Designing a minibinder for a ChrR cupin-like domain

How can a small protein grip a surface where oily side chains, acidic groups and exposed loop backbone lie side by side? That is the problem posed by this site on the ChrR Cupin-like domain protein from Crateriforma. All structures and binding effects described here are computed, not measured.

Target sequence: MYDSICHPDDFSWKESDFAGVTNKVLNTNPNTGGLTVLTRMDAGAEIPAHHHDIADELVYVLEGDFIENGQHYRPGTVFFAQAGTKHGPHHSQHGCVVLTQFSKTLDFVLD

Starting binder, 71 residues: QFVYIPLEELSEEELKRVLEKISELVKKDQGFLKIYTFEFEGKEFQINYGAELDKNGEPKILYFSVLVKEK

In silico complex, binder last:
Amino acid sequence: MYDSICHPDDFSWKESDFAGVTNKVLNTNPNTGGLTVLTRMDAGAEIPAHHHDIADELVYVLEGDFIENGQHYRPGTVFFAQAGTKHGPHHSQHGCVVLTQFSKTLDFVLD
Amino acid sequence: QFVYIPLEELSEEELKRVLEKISELVKKDQGFLKIYTFEFEGKEFQINYGAELDKNGEPKILYFSVLVKEK
Repeated sequence: MYDSICHPDDFSWKESDFAGVTNKVLNTNPNTGGLTVLTRMDAGAEIPAHHHDIADELVYVLEGDFIENGQHYRPGTVFFAQAGTKHGPHHSQHGCVVLTQFSKTLDFVLD
Repeated sequence: QFVYIPLEELSEEELKRVLEKISELVKKDQGFLKIYTFEFEGKEFQINYGAELDKNGEPKILYFSVLVKEK
């Protein structure tokens, strides 16, 4: 038995405050506030440099190209950032989709 | 620099203002990675939130957090 089973096709992409960046929140853990999120970046989109004060973050590249510091990361790449670790800006030249897991509620602290 | 502040560290009046603001925001502006900045009693606060409408069209908070600007 699982507390949640879902398929991303059952969700719609939600807009964010960053042009060309949309999201599907697949799960919220009520015990921790943690989130399981798909993030889509359109070609040319940017997520500004940021960190999260309380959440660890795991990122898994599912589709396309995810760019940070001029490095392209292909599907199958995994990132892990402890709370407080700065990262970004994130870019995509041709668009991408990543899966993100936050260990606690999301605080998006711009740098 | 904005930094995370737990809700229990807010003053009673700060918490009241934050709760009023998030209630208003989720009714009007749904999405993910939403950011709203406001001033209250000489401090600058930021609400980070995600929200959607449920199947009945009612607002549902997916997450929110509060940040305060360091002096």

Each candidate carries substitutions in the parent, meaning the best binder so far, and is compared with it.

1. What does N48Q do? Binder N48, in strand 3, lies against target F108 and hydrogen-bonds to its backbone. Result: Predicted affinity is about the same, and the parent stays. Q48 keeps both interactions, so there seems to be room for a longer amide.

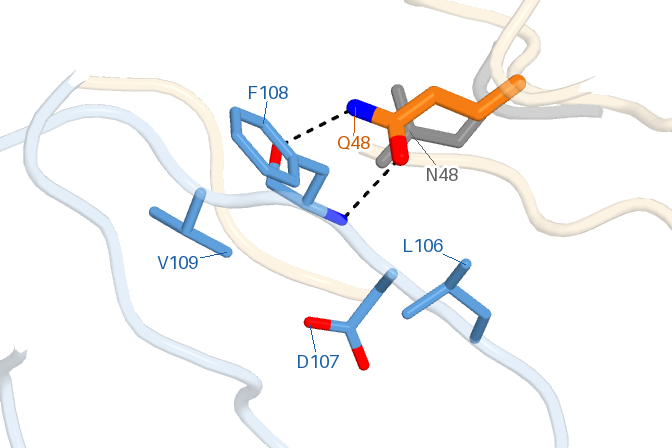
N48Q near target L106, D107, F108 and V109, with the old side chain gray, the new one orange and target residues blue. The close-ups each come from a single predicted structure, whose polar contacts are dashed; the text goes by what most predictions agree on, which may be fewer bonds.

2. How does N48L fare, exchanging the amide that bonds to target F108 for a hydrocarbon? Result: It ranks worse and is set aside. L48 touches target L106, D107 and F108 but loses the hydrogen bond, which the wider contact apparently cannot replace.

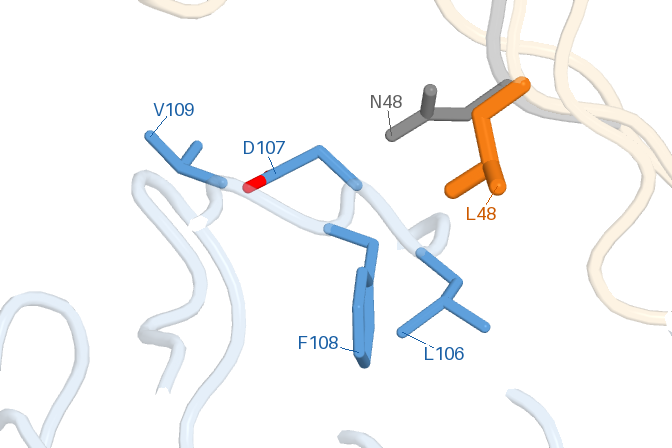
N48L with target L106, D107, F108 and V109.

3. What follows from Y4R? Binder Y4, in strand 1, rests on target D53, I54 and D107, with a backbone hydrogen bond to D53. Result: This candidate scores above the parent and replaces it. R4 gives up D53 and I54 but forms a salt bridge with D107. That pairing plausibly outweighs the losses, which include binder S65's hydrogen bond to target L106.

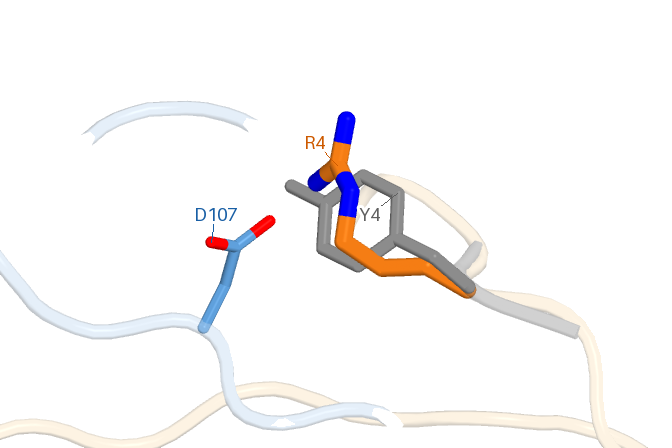
Y4R with target D107, the old binder laid onto the new pose.

4. Does L62V matter, shortening a strand 4 side chain that meets target V25? Result: The ranking is essentially unchanged, and the parent keeps L62. V62 reaches target V25 and L35, suggesting that either aliphatic residue suits this nonpolar patch.

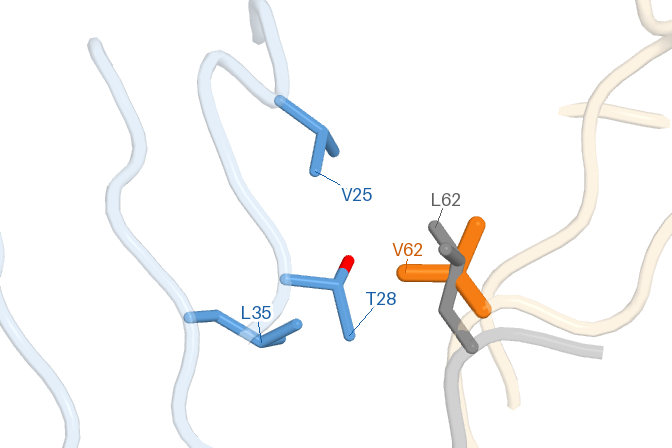
L62V with target V25, T28 and L35.

5. What about N48D, which turns the amide bonded to target F108's backbone into an acid? Result: It is predicted to impair binding and is dropped. D48 still makes the hydrogen bond, so the cost may come from placing negative charge near target D107.

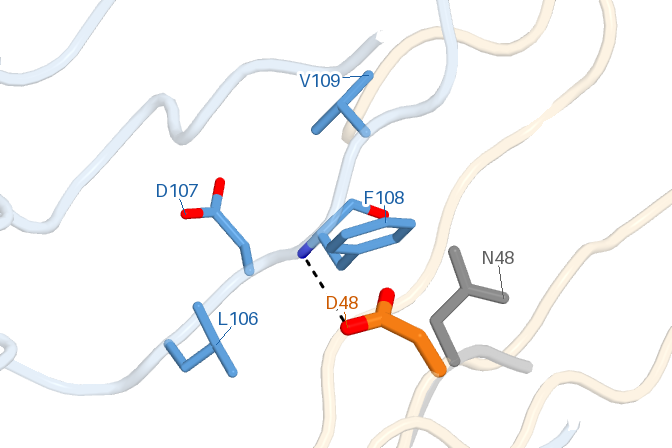
N48D with target L106, D107, F108 and V109.

6. How do F2Y, R4F and S65I act together? Binder F2 grazes target V109, R4 pairs with target D107, and S65, in strand 4, lies against that same aspartate. Result: The candidate scores far below the parent, which stays. Y2 and I65 keep their predecessors' contacts, while F4 touches target I54 and has no salt bridge. That loss is a plausible cause, but the three effects cannot be separated.

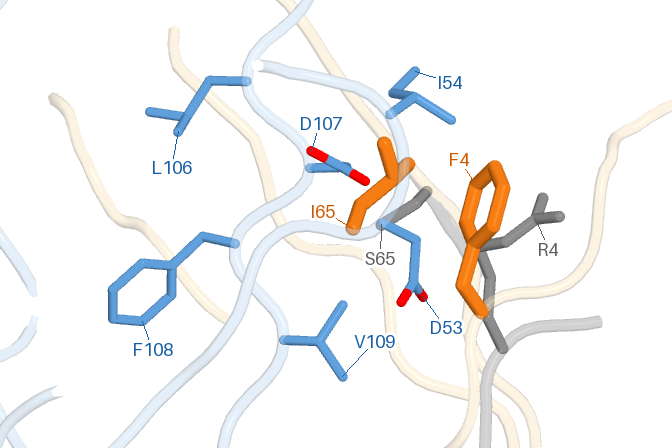
S65I and R4F with target D53, I54 and L106 through V109.

7. What happens with L33D? Binder L33, in a loop, nestles against target F18 and F108 and shares a backbone hydrogen bond with target D17. Result: Predicted affinity is far lower, and the substitution is discarded. No reliable bound arrangement emerges. A carboxylate is probably a poor partner for these aromatic rings, especially near D17.

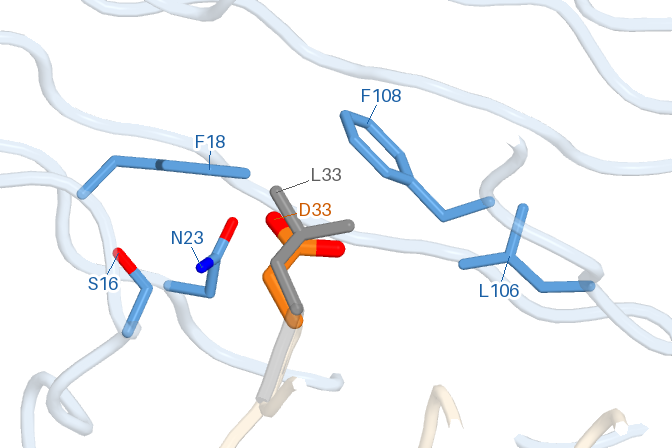
L33D with target S16, F18, N23, L106 and F108.

8. What comes of combining R4N, N48Q and L62V? In the parent, these positions meet target D107, F108 and V25, respectively. Result: The combination ranks better and becomes the parent. N4 loses the salt bridge but touches target D53, I54 and D107, hydrogen-bonding to both aspartates. Q48 bonds to and lies against F108, V62 stays on V25, and binder S65 regains its bond to target L106. No single substitution can be credited from this comparison.

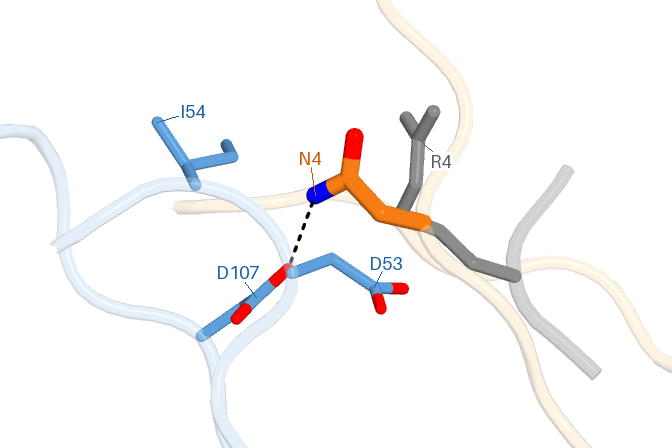
R4N with target D53, I54 and D107.

9. How does N4R perform alongside binder Q48 and V62? The outgoing asparagine touches target I54 and hydrogen-bonds to target D53 and D107. Result: It is expected to enhance affinity and is carried forward. R4 contacts the same residues and now forms a salt bridge with D53, the likely benefit. This also suggests that candidate 8 gained through Q48 and V62, although each made little difference alone in earlier parents.

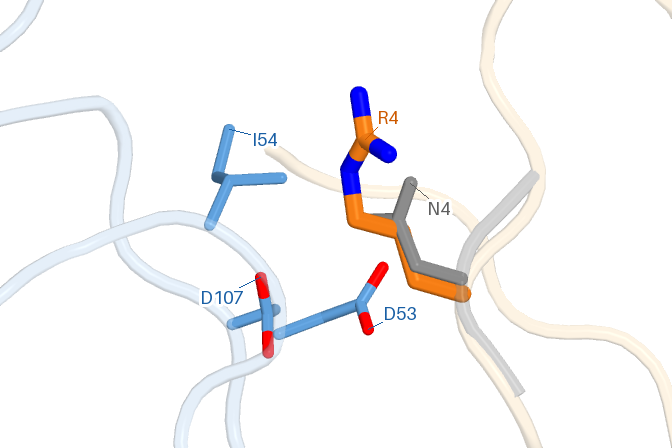
N4R with target D53, I54 and D107.

10. What is the effect of R4Q, putting a neutral amide where arginine pairs with target D53? Result: The candidate ranks far worse, so R4 remains. Q4 still touches target D53, I54 and D107 and makes a backbone hydrogen bond to D53, but these seem a poor exchange for the salt bridge.

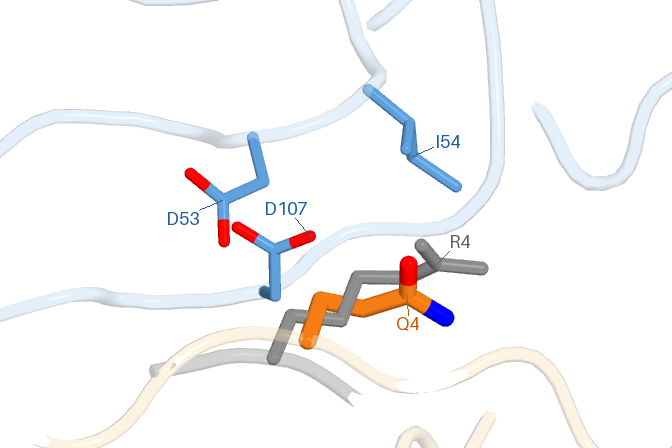
R4Q with target D53, I54 and D107.

11. Where do R4Y, I5V and Q48N lead? Binder R4 pairs with target D53, loop residue I5 has no lasting target contact, and Q48 bonds to target F108. Result: Together they are predicted to impair binding greatly, and none is kept. Y4 retains the packing without the salt bridge, V5 makes no steady contact, and N48 keeps the hydrogen bond. Binder D29 also sits near the like-charged target D17. The missing bridge may contribute, though it is not isolated here.

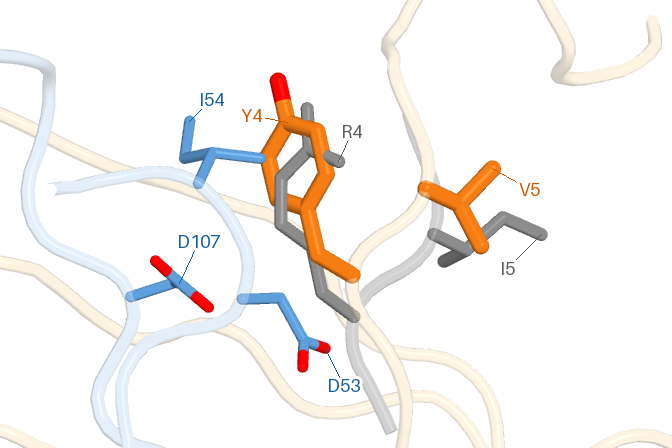
R4Y and I5V with target D53, I54 and D107.

12. How does F32K compare? Binder F32, in a loop, sits among target N23, V25, L35, V37 and L106, its backbone bonded to that of target E15. Result: It scores far below the parent and is not retained. The complex cannot be modelled with confidence, plausibly because lysine puts a charge into a largely nonpolar pocket and removes the ring that filled it.

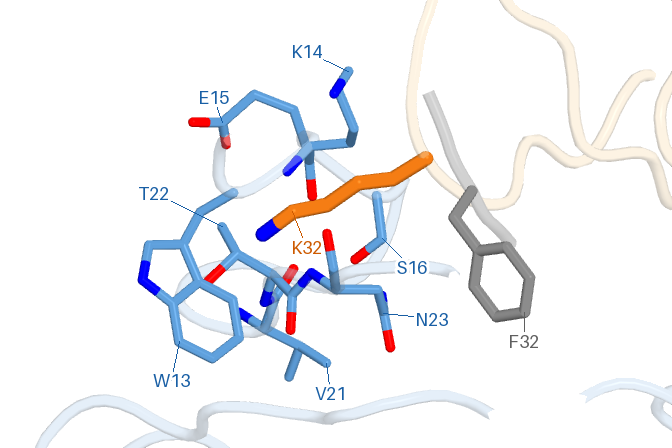
F32K laid onto the earlier design's pose, with target W13 through S16 and V21 through N23.

13. What does L33H do where leucine meets target F18 and F108? Result: It is expected to reduce affinity, so L33 stays. H33 keeps both contacts and the backbone bond to target D17, and binder R4 gains a salt bridge with target D107. The contacts do not explain the decline, though histidine's polar ring may suit the phenylalanines less well.

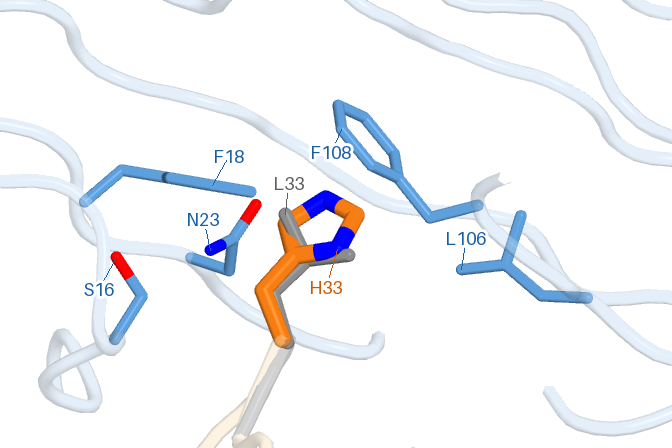
L33H with target S16, F18, N23, L106 and F108.

14. How do R4K, G31I and L33Y fare as a set? Binder R4 pairs with target D53, loop residue G31 brushes target K14 and E15, and L33 lies against target F18 and F108. Result: The set ranks far worse and is left behind. Its placement on the target is uncertain. Added bulk could crowd the binder loop, but any of the substitutions might be responsible.

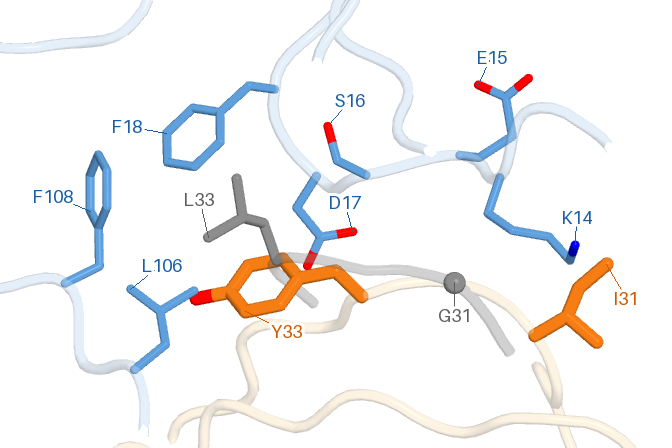
L33Y and G31I laid onto the earlier design's pose, with target K14 through F18, L106 and F108.

15. What does F64A change, removing a strand 4 ring that only skims target T105? Result: The candidate scores level with the parent, which is kept. A64 also scarcely reaches T105, so the ring probably adds little to the interface.

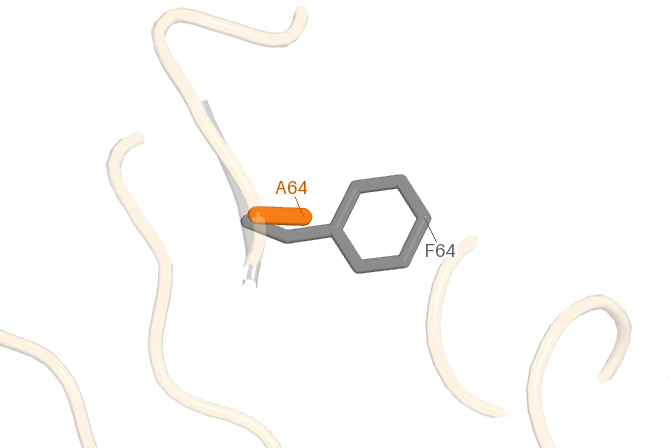
F64A, with no target residue close enough to be drawn.

16. What does R4K do alone, swapping one positive group for another beside target D53? Result: Predicted affinity is far lower, and arginine stays. K4 touches target D53, I54 and D107 but forms no salt bridge. Charge alone appears insufficient; arginine's reach and broad guanidinium group may be what allow the pairing.

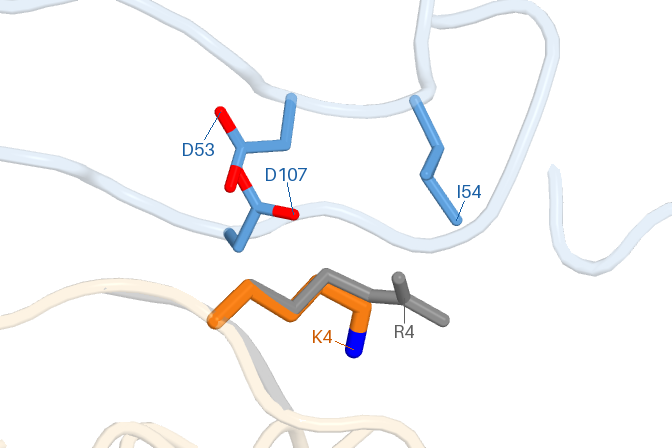
R4K with target D53, I54 and D107.

17. And F2Y by itself, adding a hydroxyl to a strand 1 ring that grazes target V109? Result: Predicted binding hardly changes, and the parent stands. Y2 is just as peripheral, which points toward R4F or S65I as the trouble in candidate 6.

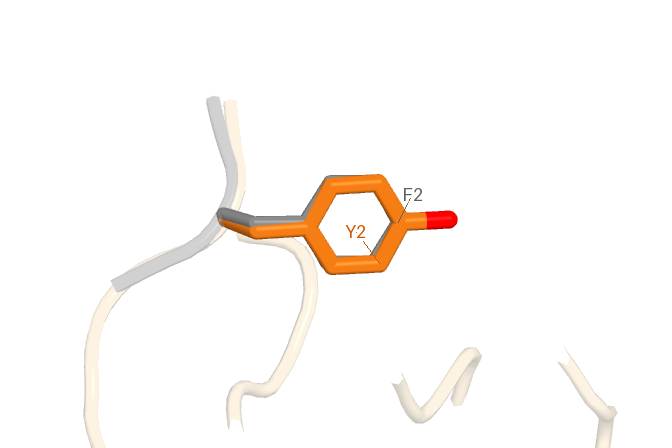
F2Y, with no target residue close enough to be drawn.

18. How does F64V rank, replacing the ring near target T105 with a small branched side chain? Result: It ranks about even with the parent and is not adopted. V64 remains marginal to the interface. New contacts from binder Q1 to target V109 and binder E52 to target K14 bring no evident gain.

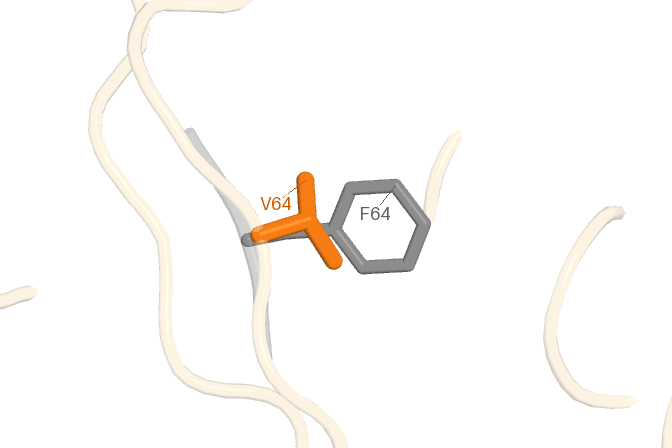
F64V, with no target residue close enough to be drawn.

The best design overall is candidate 9, which differs from the start by Y4R, N48Q and L62V. It ranks far better than the starting binder, and its interface is predicted with confidence.

Final sequence: QFVRIPLEELSEEELKRVLEKISELVKKDQGFLKIYTFEFEGKEFQIQYGAELDKNGEPKIVYFSVLVKEK

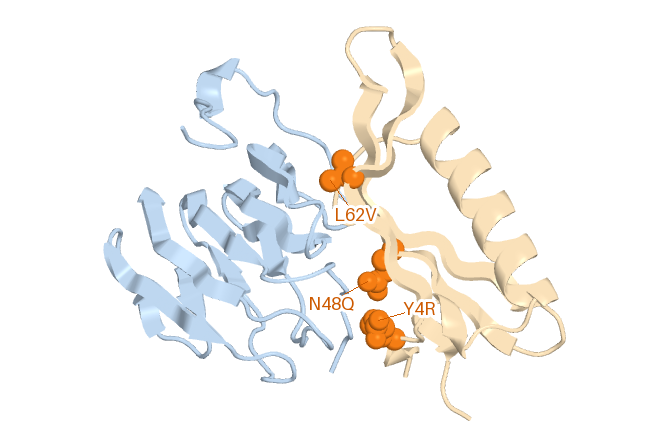
The final complex, with the target pale blue, the binder pale orange and side chains that differ from the start as orange spheres.

What does this target want from a binder? The predictions favor a hydrophobic center: binder F32 in the pocket lined by target V25, L35, V37 and L106, and binder L33 against target F18 and F108. Lysine at 32 and aspartate or histidine at 33 are best avoided.

Beside target D53 and D107, they favor arginine at binder position 4, over tyrosine, asparagine, glutamine and even lysine. Position 48 calls for a neutral amide that bonds to target F108's backbone, rather than leucine or aspartate, and position 62 for an aliphatic residue against target V25. Q48 with V62 is the preferred pairing, while binder positions 2 and 64 tolerate the individual changes tried.

The modelled interface also includes binder K34's salt bridge to target D17, I35 against target F18, Y63 against target L35 and L106, and hydrogen bonds from binder Q1 and S65 to the backbone of target L110 and L106. None of these binder residues is varied alone, so their importance is inferred only from their contacts.